# Nanobody substitutions against an IS110 family transposase

The target was an IS110 family transposase from Rhodobacterales, possibly a single domain of it.

Target sequence: MQDTTGIDISKPVLDAFQLATGEHRQFPNDKPGCKALMRWIGKAPARVVFEPTGPCHRLLEQSLTRAGIAIVKVKPRYTNGH

Starting nanobody, numbered sequentially along the chain: EVQLAESGGGLVEPGGSLRLSCAASGRGFILPLMGWGRQAPGKQRELVATIADGGSPDYVDSVKGRFTISRDNAKNTVYLQMNSLKPEDTAVYYCNAVVVSRRGRLTASWGQGTQVTVSS

Predicted structure:
Amino acid sequence: MQDTTGIDISKPVLDAFQLATGEHRQFPNDKPGCKALMRWIGKAPARVVFEPTGPCHRLLEQSLTRAGIAIVKVKPRYTNGH
Amino acid sequence: EVQLAESGGGLVEPGGSLRLSCAASGRGFILPLMGWGRQAPGKQRELVATIADGGSPDYVDSVKGRFTISRDNAKNTVYLQMNSLKPEDTAVYYCNAVVVSRRGRLTASWGQGTQVTVSS
Repeated sequence: MQDTTGIDISKPVLDAFQLATGEHRQFPNDKPGCKALMRWIGKAPARVVFEPTGPCHRLLEQSLTRAGIAIVKVKPRYTNGH
Repeated sequence: EVQLAESGGGLVEPGGSLRLSCAASGRGFILPLMGWGRQAPGKQRELVATIADGGSPDYVDSVKGRFTISRDNAKNTVYLQMNSLKPEDTAVYYCNAVVVSRRGRLTASWGQGTQVTVSS
């Protein structure tokens, strides 16, 4: 079963939700937090959606890529404007 | 503040067809991903199909070849064409979406659900 995890990224935290189940969990935005998030997501073919804003997504993207998890990056059309 | 409203559920004989619709309402958001989940009695909710804003679909294996997801971005509406329906497709079907607000918050939204019953 494929599931989609959406992650709202900030400097201190990764705020994650699973689209199928409606479950939500928060992780620190650091190496241990990313490891915990990977365990919570589970294995491929899981897919992760996030918005790449500034440098805060780099550690997460590295972790997902090493785990072979598919990444969907959201284009920031409305998110950068005033 | 996105609201999702499903329609098109009902009772149908095995082998029949239904088309579900889900309209998103509200202002100041984009919907990079829309889709459908379902929950059968006594079971966990599962994803059925998703479709990206560029039109790329994805399906759970049990519905491939029978269900088709599409979206109309001008209307913020997603559709699920359900053909060759089986009794095991009986469930409450929920519209879902990944929502990005004007302020850059990424969240999920779910509709209230529409009943699909495939009855012998």

All structures here were modelled, so every effect on binding is a prediction rather than a measurement.

## p.Thr107Gln

The substitution p.Thr107Gln in CDR3 was predicted to be tolerated. Threonine only grazed target Phe17, and the longer glutamine did the same, suggesting that this side chain contributed little. The starting design remained the current lead.

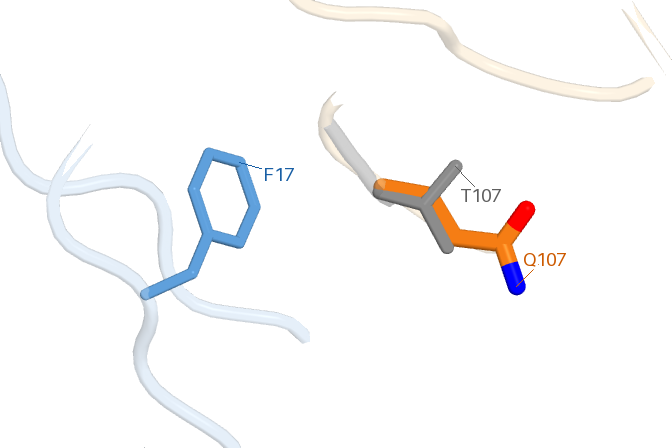
Binder p.Thr107Gln near target Phe17, with the old side chain gray, the new one orange and target residues blue. The close-ups each come from a single predicted structure, whose polar contacts are dashed; the text counts only contacts that most of the models share.

## p.Leu106Phe

With p.Leu106Phe in CDR3, computed binding went down. Leucine had packed against target Gly6, Asp8, Phe17 and Phe50 and made a backbone hydrogen bond to Asp8. Phenylalanine reached target Val49, Glu51 and Val74 but gave up Gly6, Phe17 and the hydrogen bond. The rigid ring probably could not sit where leucine had, and it was not kept.

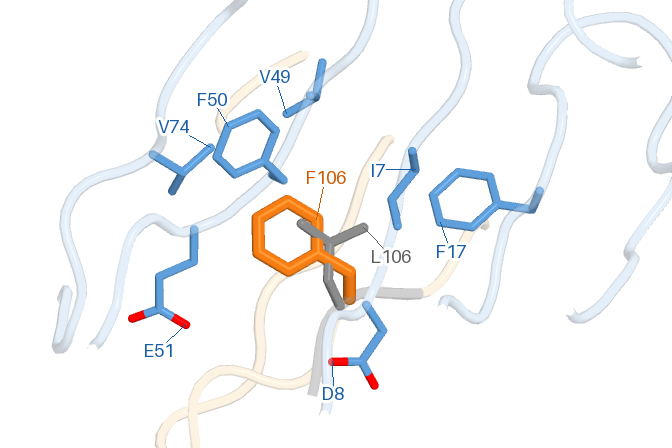
Binder p.Leu106Phe with target Asp8, Phe17, Val49, Phe50, Glu51 and Val74.

## p.Ala108Phe

The modelled interaction got weaker with p.Ala108Phe in CDR3. Alanine had rested on target Phe17, while the new ring also covered Gly6, Gln18 and Leu19. However, binder Val98 and Leu106 both lost their packing on target Phe17, so the added bulk may have displaced its neighbours. Alanine stayed.

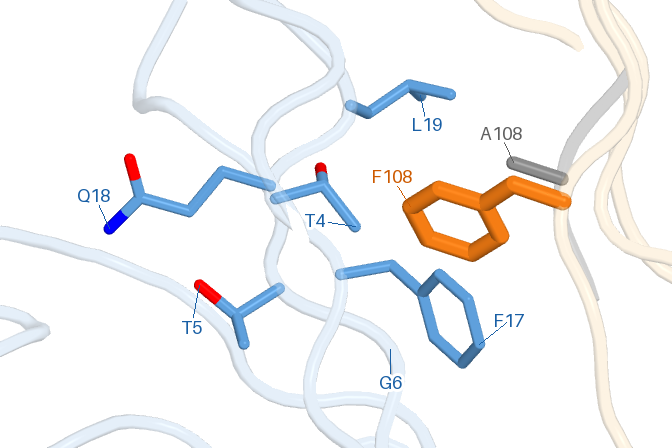
Binder p.Ala108Phe beside target Gly6, Phe17, Gln18 and Leu19.

## p.Leu33Met

In CDR1, p.Leu33Met left computed binding about level. Leucine had brushed target Thr4, Leu19 and Arg47. The flexible methionine packed on target Arg47, but binder Leu47 lost contact with target Leu19, and these changes may have cancelled. The current lead was unchanged.

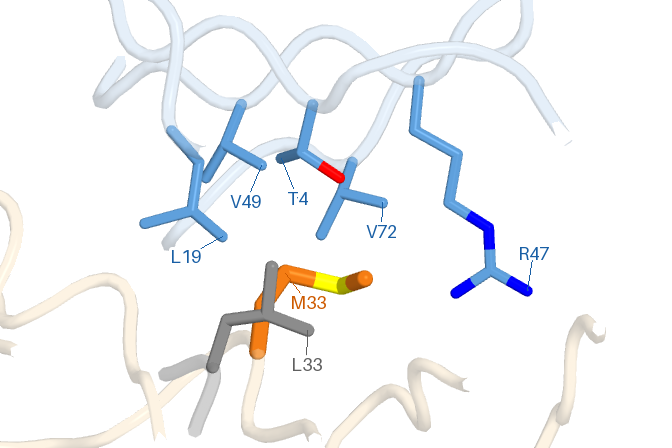
Binder p.Leu33Met near target Thr4, Leu19 and Arg47.

## p.Asn96Glu and p.Leu106Trp

Together, p.Asn96Glu and p.Leu106Trp in CDR3 were predicted to be damaging. Glutamate packed on target Leu19 as asparagine had. Tryptophan, like phenylalanine earlier, spread toward target Val49, Glu51 and Val74 and lost both Gly6 and the backbone hydrogen bond to Asp8. Binder Arg105 also lost its salt bridge to target Asp8, and binder Trp110 its hold on target Leu19. This fitted a poor tolerance for rings at 106, though either substitution could have contributed. Neither was retained.

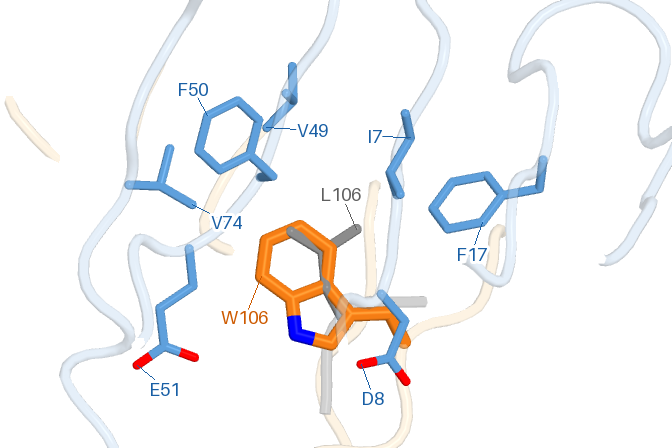
Binder p.Leu106Trp with target Asp8, Phe17, Val49, Phe50, Glu51 and Val74.

## p.Val100Lys and p.Leu106Ile

The CDR3 pair p.Val100Lys and p.Leu106Ile made the modelled interaction stronger. Valine had hardly reached target Glu51 and Val74, whereas lysine formed a salt bridge with the first and packed on the second. Lysine suits such a site because it carries a positive charge at the end of a hydrocarbon stem. Isoleucine kept the backbone hydrogen bond to target Asp8 and the packing on Phe17 and Phe50, but lost Gly6. In CDR1, binder Ile30 gained target Val74, and binder Pro32 and Leu33 gained target Val49. This candidate became the current lead, although it could not by itself show which substitution helped.

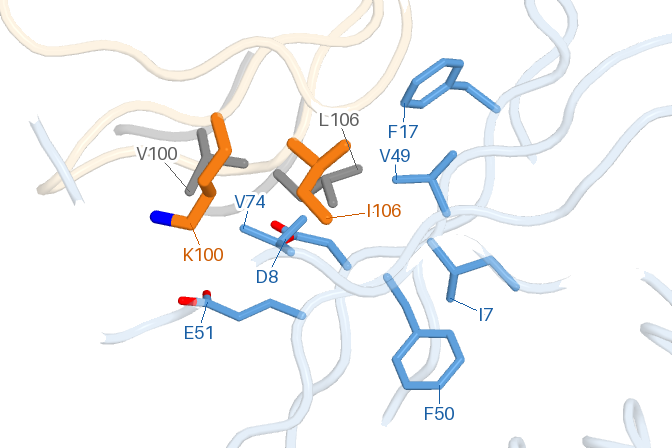
Binder p.Val100Lys and p.Leu106Ile with target Asp8, Phe17, Phe50, Glu51 and Val74.

## p.Asp58Asn

Computed binding fell with p.Asp58Asn in CDR2. Both side chains packed on target Met1, but the newly gained CDR1 contacts with target Val49 and Val74 disappeared. Removing a negative charge near target Arg47 may have mattered, although the local contacts did not explain the result. Aspartate stayed in the current lead.

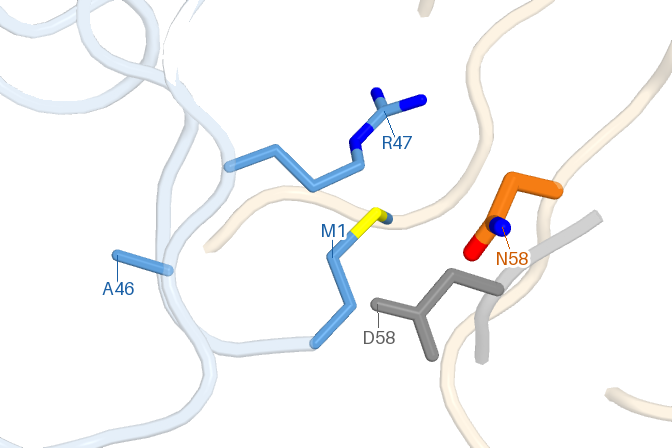
Binder p.Asp58Asn near target Met1, Ala46 and Arg47.

## p.Pro32Arg and p.Thr50Val

Combining p.Pro32Arg in CDR1 with p.Thr50Val in CDR2 was predicted to be severely damaging. Proline had packed on target Val49 and Val74, and threonine on target Met1. The candidate could not be placed reliably, so its contacts were unknown. A long, charged arginine was plausibly a poor match for the valines, but the loss of threonine's hydroxyl could also have mattered. Both substitutions were dropped.

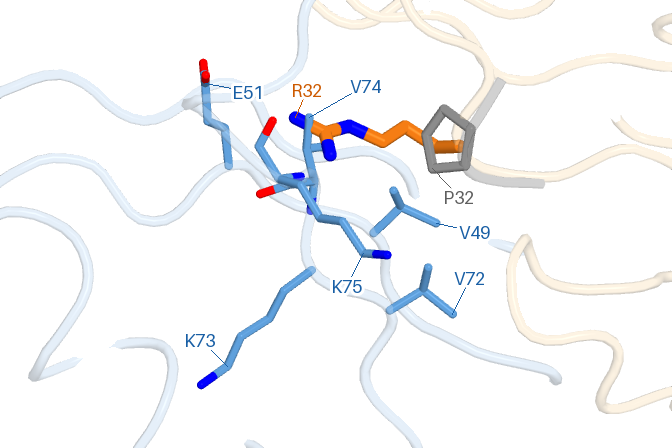
Binder p.Pro32Arg, laid onto the earlier design's pose, near target Val49, Glu51 and Val74.

## p.Arg102Ser

The candidate with p.Arg102Ser in CDR3 had a weaker modelled interaction. Neither residue touched the target consistently. Elsewhere, CDR3 gained some packing, while CDR1 lost contacts with target Thr4, Val49 and Val74. An indirect effect through loop shape or charge was possible, but no direct contact accounted for it. Arginine was retained.

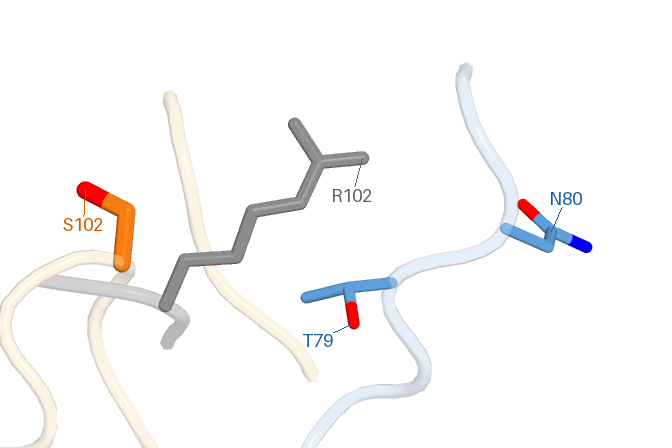
Binder p.Arg102Ser with target Thr79 and Asn80.

## p.Ile30Trp

For p.Ile30Trp in CDR1, computed binding went down. Isoleucine had packed on target Val74, while tryptophan lay against Arg77 instead. Binder Pro32 and Leu33 lost target Val49, and binder Ala52 lost target Val72. Packing on a flexible loop arginine apparently did not repay the loss of these hydrophobic strand contacts, and the candidate was set aside.

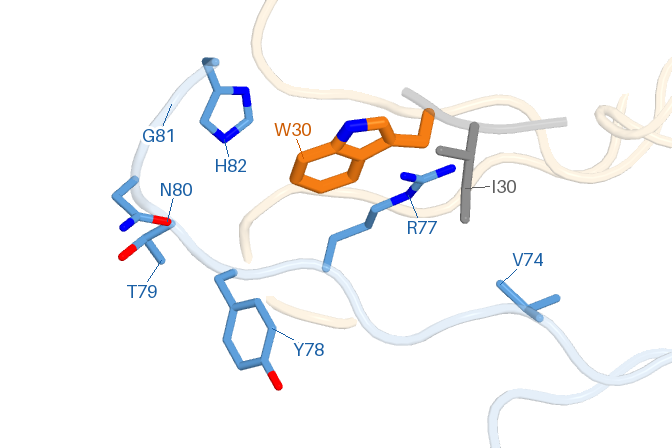
Binder p.Ile30Trp near target Val74, Arg77 and Tyr78.

## p.Tyr59Gly

The CDR2 substitution p.Tyr59Gly was predicted to be highly damaging. Tyrosine had only skimmed target Met1, glycine made no lasting contact, and binder Leu33 lost target Val49. These small changes did not explain so large an effect. Tyrosine may have supported the nanobody's own fold, which a flexible glycine would loosen. The current lead kept it.

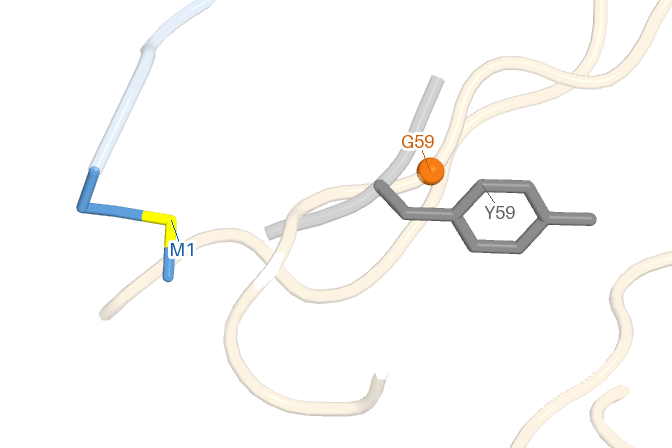
Binder p.Tyr59Gly near target Met1.

## p.Ile106Leu

Reverting CDR3 position 106 with p.Ile106Leu was predicted to be advantageous. Leucine kept target Phe17 and the backbone hydrogen bond to Asp8, and exchanged Phe50 for Gly6 and Val49. Branching farther from the backbone probably gave it a better fit, even though binder Arg105 lost a salt bridge to target Asp15.

This candidate became the current lead. It differed from the start only by p.Val100Lys, which identified lysine as the source of the earlier predicted gain.

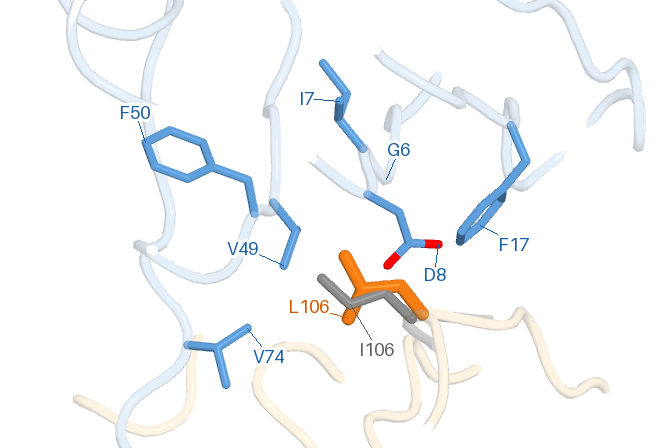
Binder p.Ile106Leu with target Gly6, Asp8, Phe17, Val49 and Phe50.

## p.Val98Tyr

With p.Val98Tyr in CDR3, the modelled interaction got much weaker. Valine had packed on target Phe17 and Val49. Tyrosine left Val49, lay against target Thr5, Gly6, Phe17 and Leu19, and hydrogen bonded to the target backbone there. New salt bridges appeared elsewhere, but binder Pro32, Leu33 and Ala52 lost target Val49, Arg47 and Val72, respectively. The ring may have wedged those surfaces apart despite its own extensive contacts. Valine stayed.

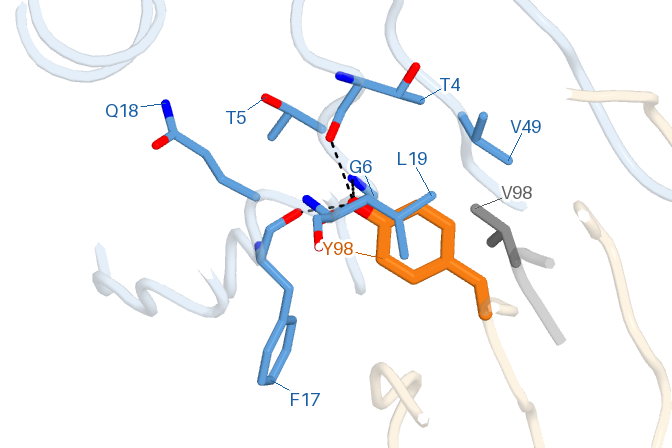
Binder p.Val98Tyr with target Thr4, Thr5, Gly6, Phe17, Leu19 and Val49.

## p.Asp58Trp

Computed binding went up with p.Asp58Trp in CDR2. Aspartate had packed on target Met1, whereas tryptophan covered Gln2, Ala46 and Arg47. Binder Arg105 also regained its salt bridge to target Asp15. A broad indole can lie along an arginine side chain, and this packing probably supplied something asparagine could not when it replaced the same charge. The candidate became the current lead.

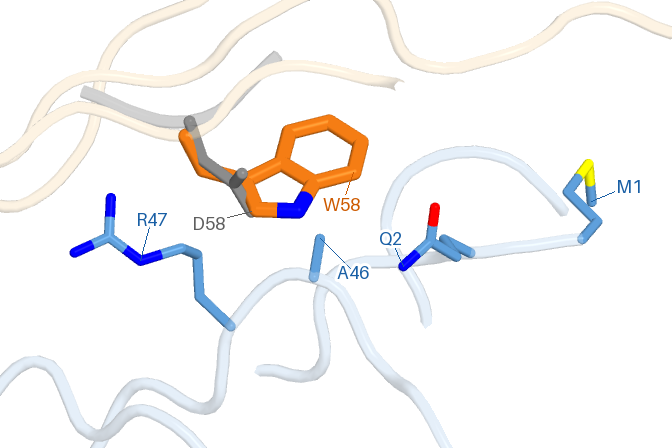
Binder p.Asp58Trp with target Met1, Gln2, Ala46 and Arg47.

## p.Thr50Ala and p.Val98Pro

Pairing p.Thr50Ala in CDR2 with p.Val98Pro in CDR3 sent computed binding sharply down. Alanine, like threonine, made only glancing contact around target Thr4 and Arg47. Proline packed on target Phe17, where valine had been touching Val49. The whole pose shifted, and binder Pro32, Leu33 and Leu47 lost target Val49, Arg47 and Thr4, respectively. Proline's constrained backbone may have distorted CDR3, but the two effects could not be separated. Neither substitution was carried forward.

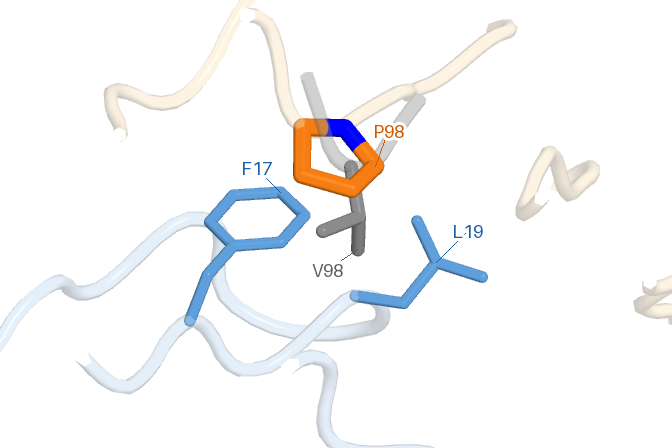
Binder p.Val98Pro near target Phe17 and Leu19, with the old binder laid onto the new pose.

## p.Asn96Arg

The modelled interaction became far weaker with p.Asn96Arg in CDR3. Arginine kept asparagine's packing on target Leu19 and added a hydrogen bond to its backbone. However, binder framework residues Arg45 and Leu47 lost their respective contacts with target Ala20 and Leu19, and binder Pro32 lost target Val49. A longer, charged side chain seemed hard to accommodate here, which also fitted the earlier glutamate candidate. Asparagine was retained.

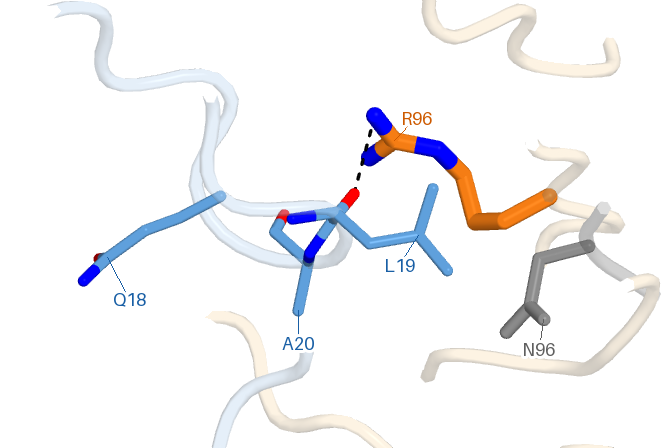
Binder p.Asn96Arg beside target Gln18, Leu19 and Ala20.

## p.Trp58Thr and p.Ala108Thr

The candidate carrying p.Trp58Thr in CDR2 and p.Ala108Thr in CDR3 showed a large drop in computed binding. Thr58 lost tryptophan's packing on target Gln2 and scarcely reached Ala46 and Arg47. Thr108 added target Leu19 to alanine's contact with Phe17, while binder Val98 lost target Val49 and binder Leu106 lost target Gly6. Both removing the indole and crowding position 108 were plausible causes. The current lead stood.

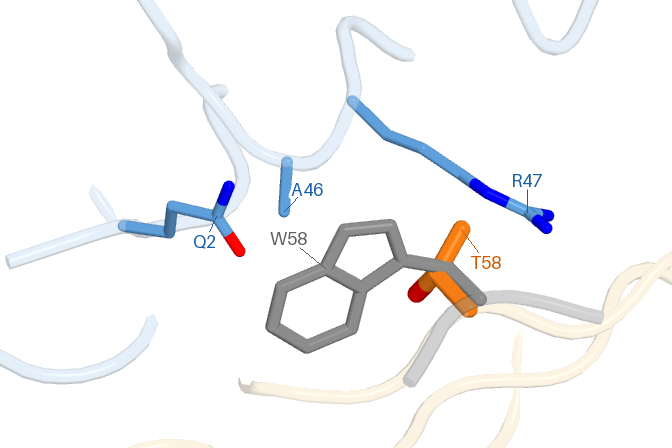
Binder p.Trp58Thr near target Gln2, Ala46 and Arg47.

## p.Pro32Met

On its own, p.Pro32Met in CDR1 was predicted to be very damaging. Proline had sat on target Val49 and Val74; methionine kept Val74 but traded Val49 for Phe50 and Glu51. Binder Val98 also lost target Val49, and binder Lys100 lost target Val74. Since methionine is itself hydrophobic, proline's compact shape or its restraint of the loop probably mattered, consistent with the arginine candidate. Proline stayed.

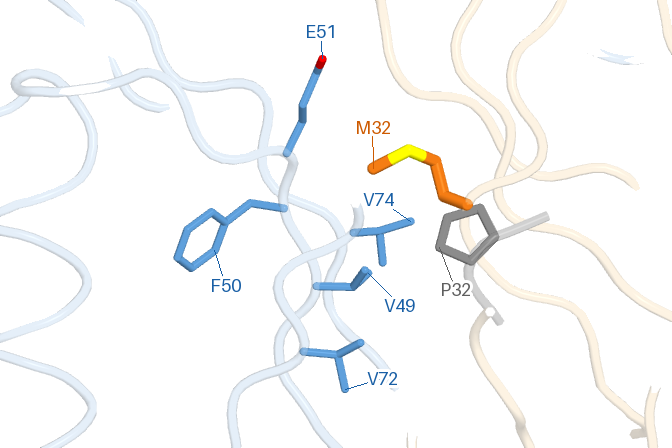
Binder p.Pro32Met with target Val49, Phe50, Glu51 and Val74.

## What the target wanted from a binder

The best design carried p.Asp58Trp and p.Val100Lys. Its computed binding was far above that of the start, and its interface was modelled with confidence.

Final sequence: EVQLAESGGGLVEPGGSLRLSCAASGRGFILPLMGWGRQAPGKQRELVATIADGGSPWYVDSVKGRFTISRDNAKNTVYLQMNSLKPEDTAVYYCNAVVKSRRGRLTASWGQGTQVTVSS

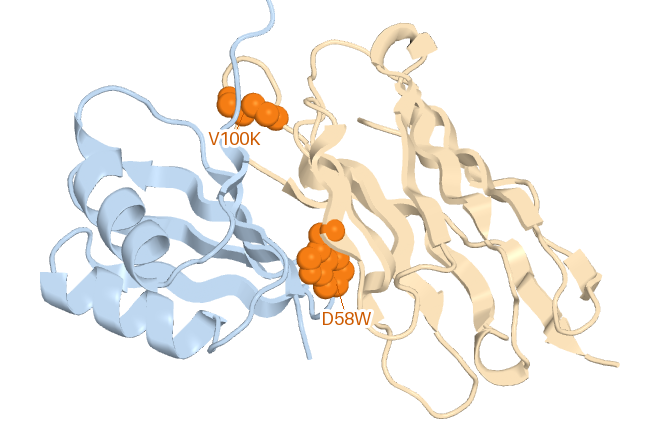
The final complex, with the target pale blue, the binder pale orange and the side chains that differ from the start as orange spheres.

The predictions favored a broad aromatic side chain at binder position 58, against target Gln2, Ala46 and Arg47, and a long, positive one at 100, pairing with target Glu51 while packing on Val74. At 106 they favored leucine, which fitted against target Gly6, Phe17 and Val49 and preserved the backbone hydrogen bond to Asp8.

Around those positions they favored compact binder residues: Pro32 on target Val49 and Val74, Val98 on target Val49, Ala108 on target Phe17, and the uncharged Asn96 on target Leu19. Binder Leu33, which tolerated methionine, packed on target Thr4, Arg47 and Val49. Other modelled supports were never varied: binder Arg45, Leu47 and Trp110 around target Leu19 and Ala20, binder Ala52 on target Val72, binder Ser56 on target Arg47, and binder Arg105 pairing with target Asp8 and Asp15.

The predictions argued against large rings at binder positions 30, 98, 106 and 108, long side chains at 32 and 96, and stripping Tyr59 or Arg102 merely because they made little contact. Extra contacts at one residue often came with losses among its neighbours, especially on target Val49, so the favored substitutions were those that added an interaction while leaving the surrounding packing largely intact.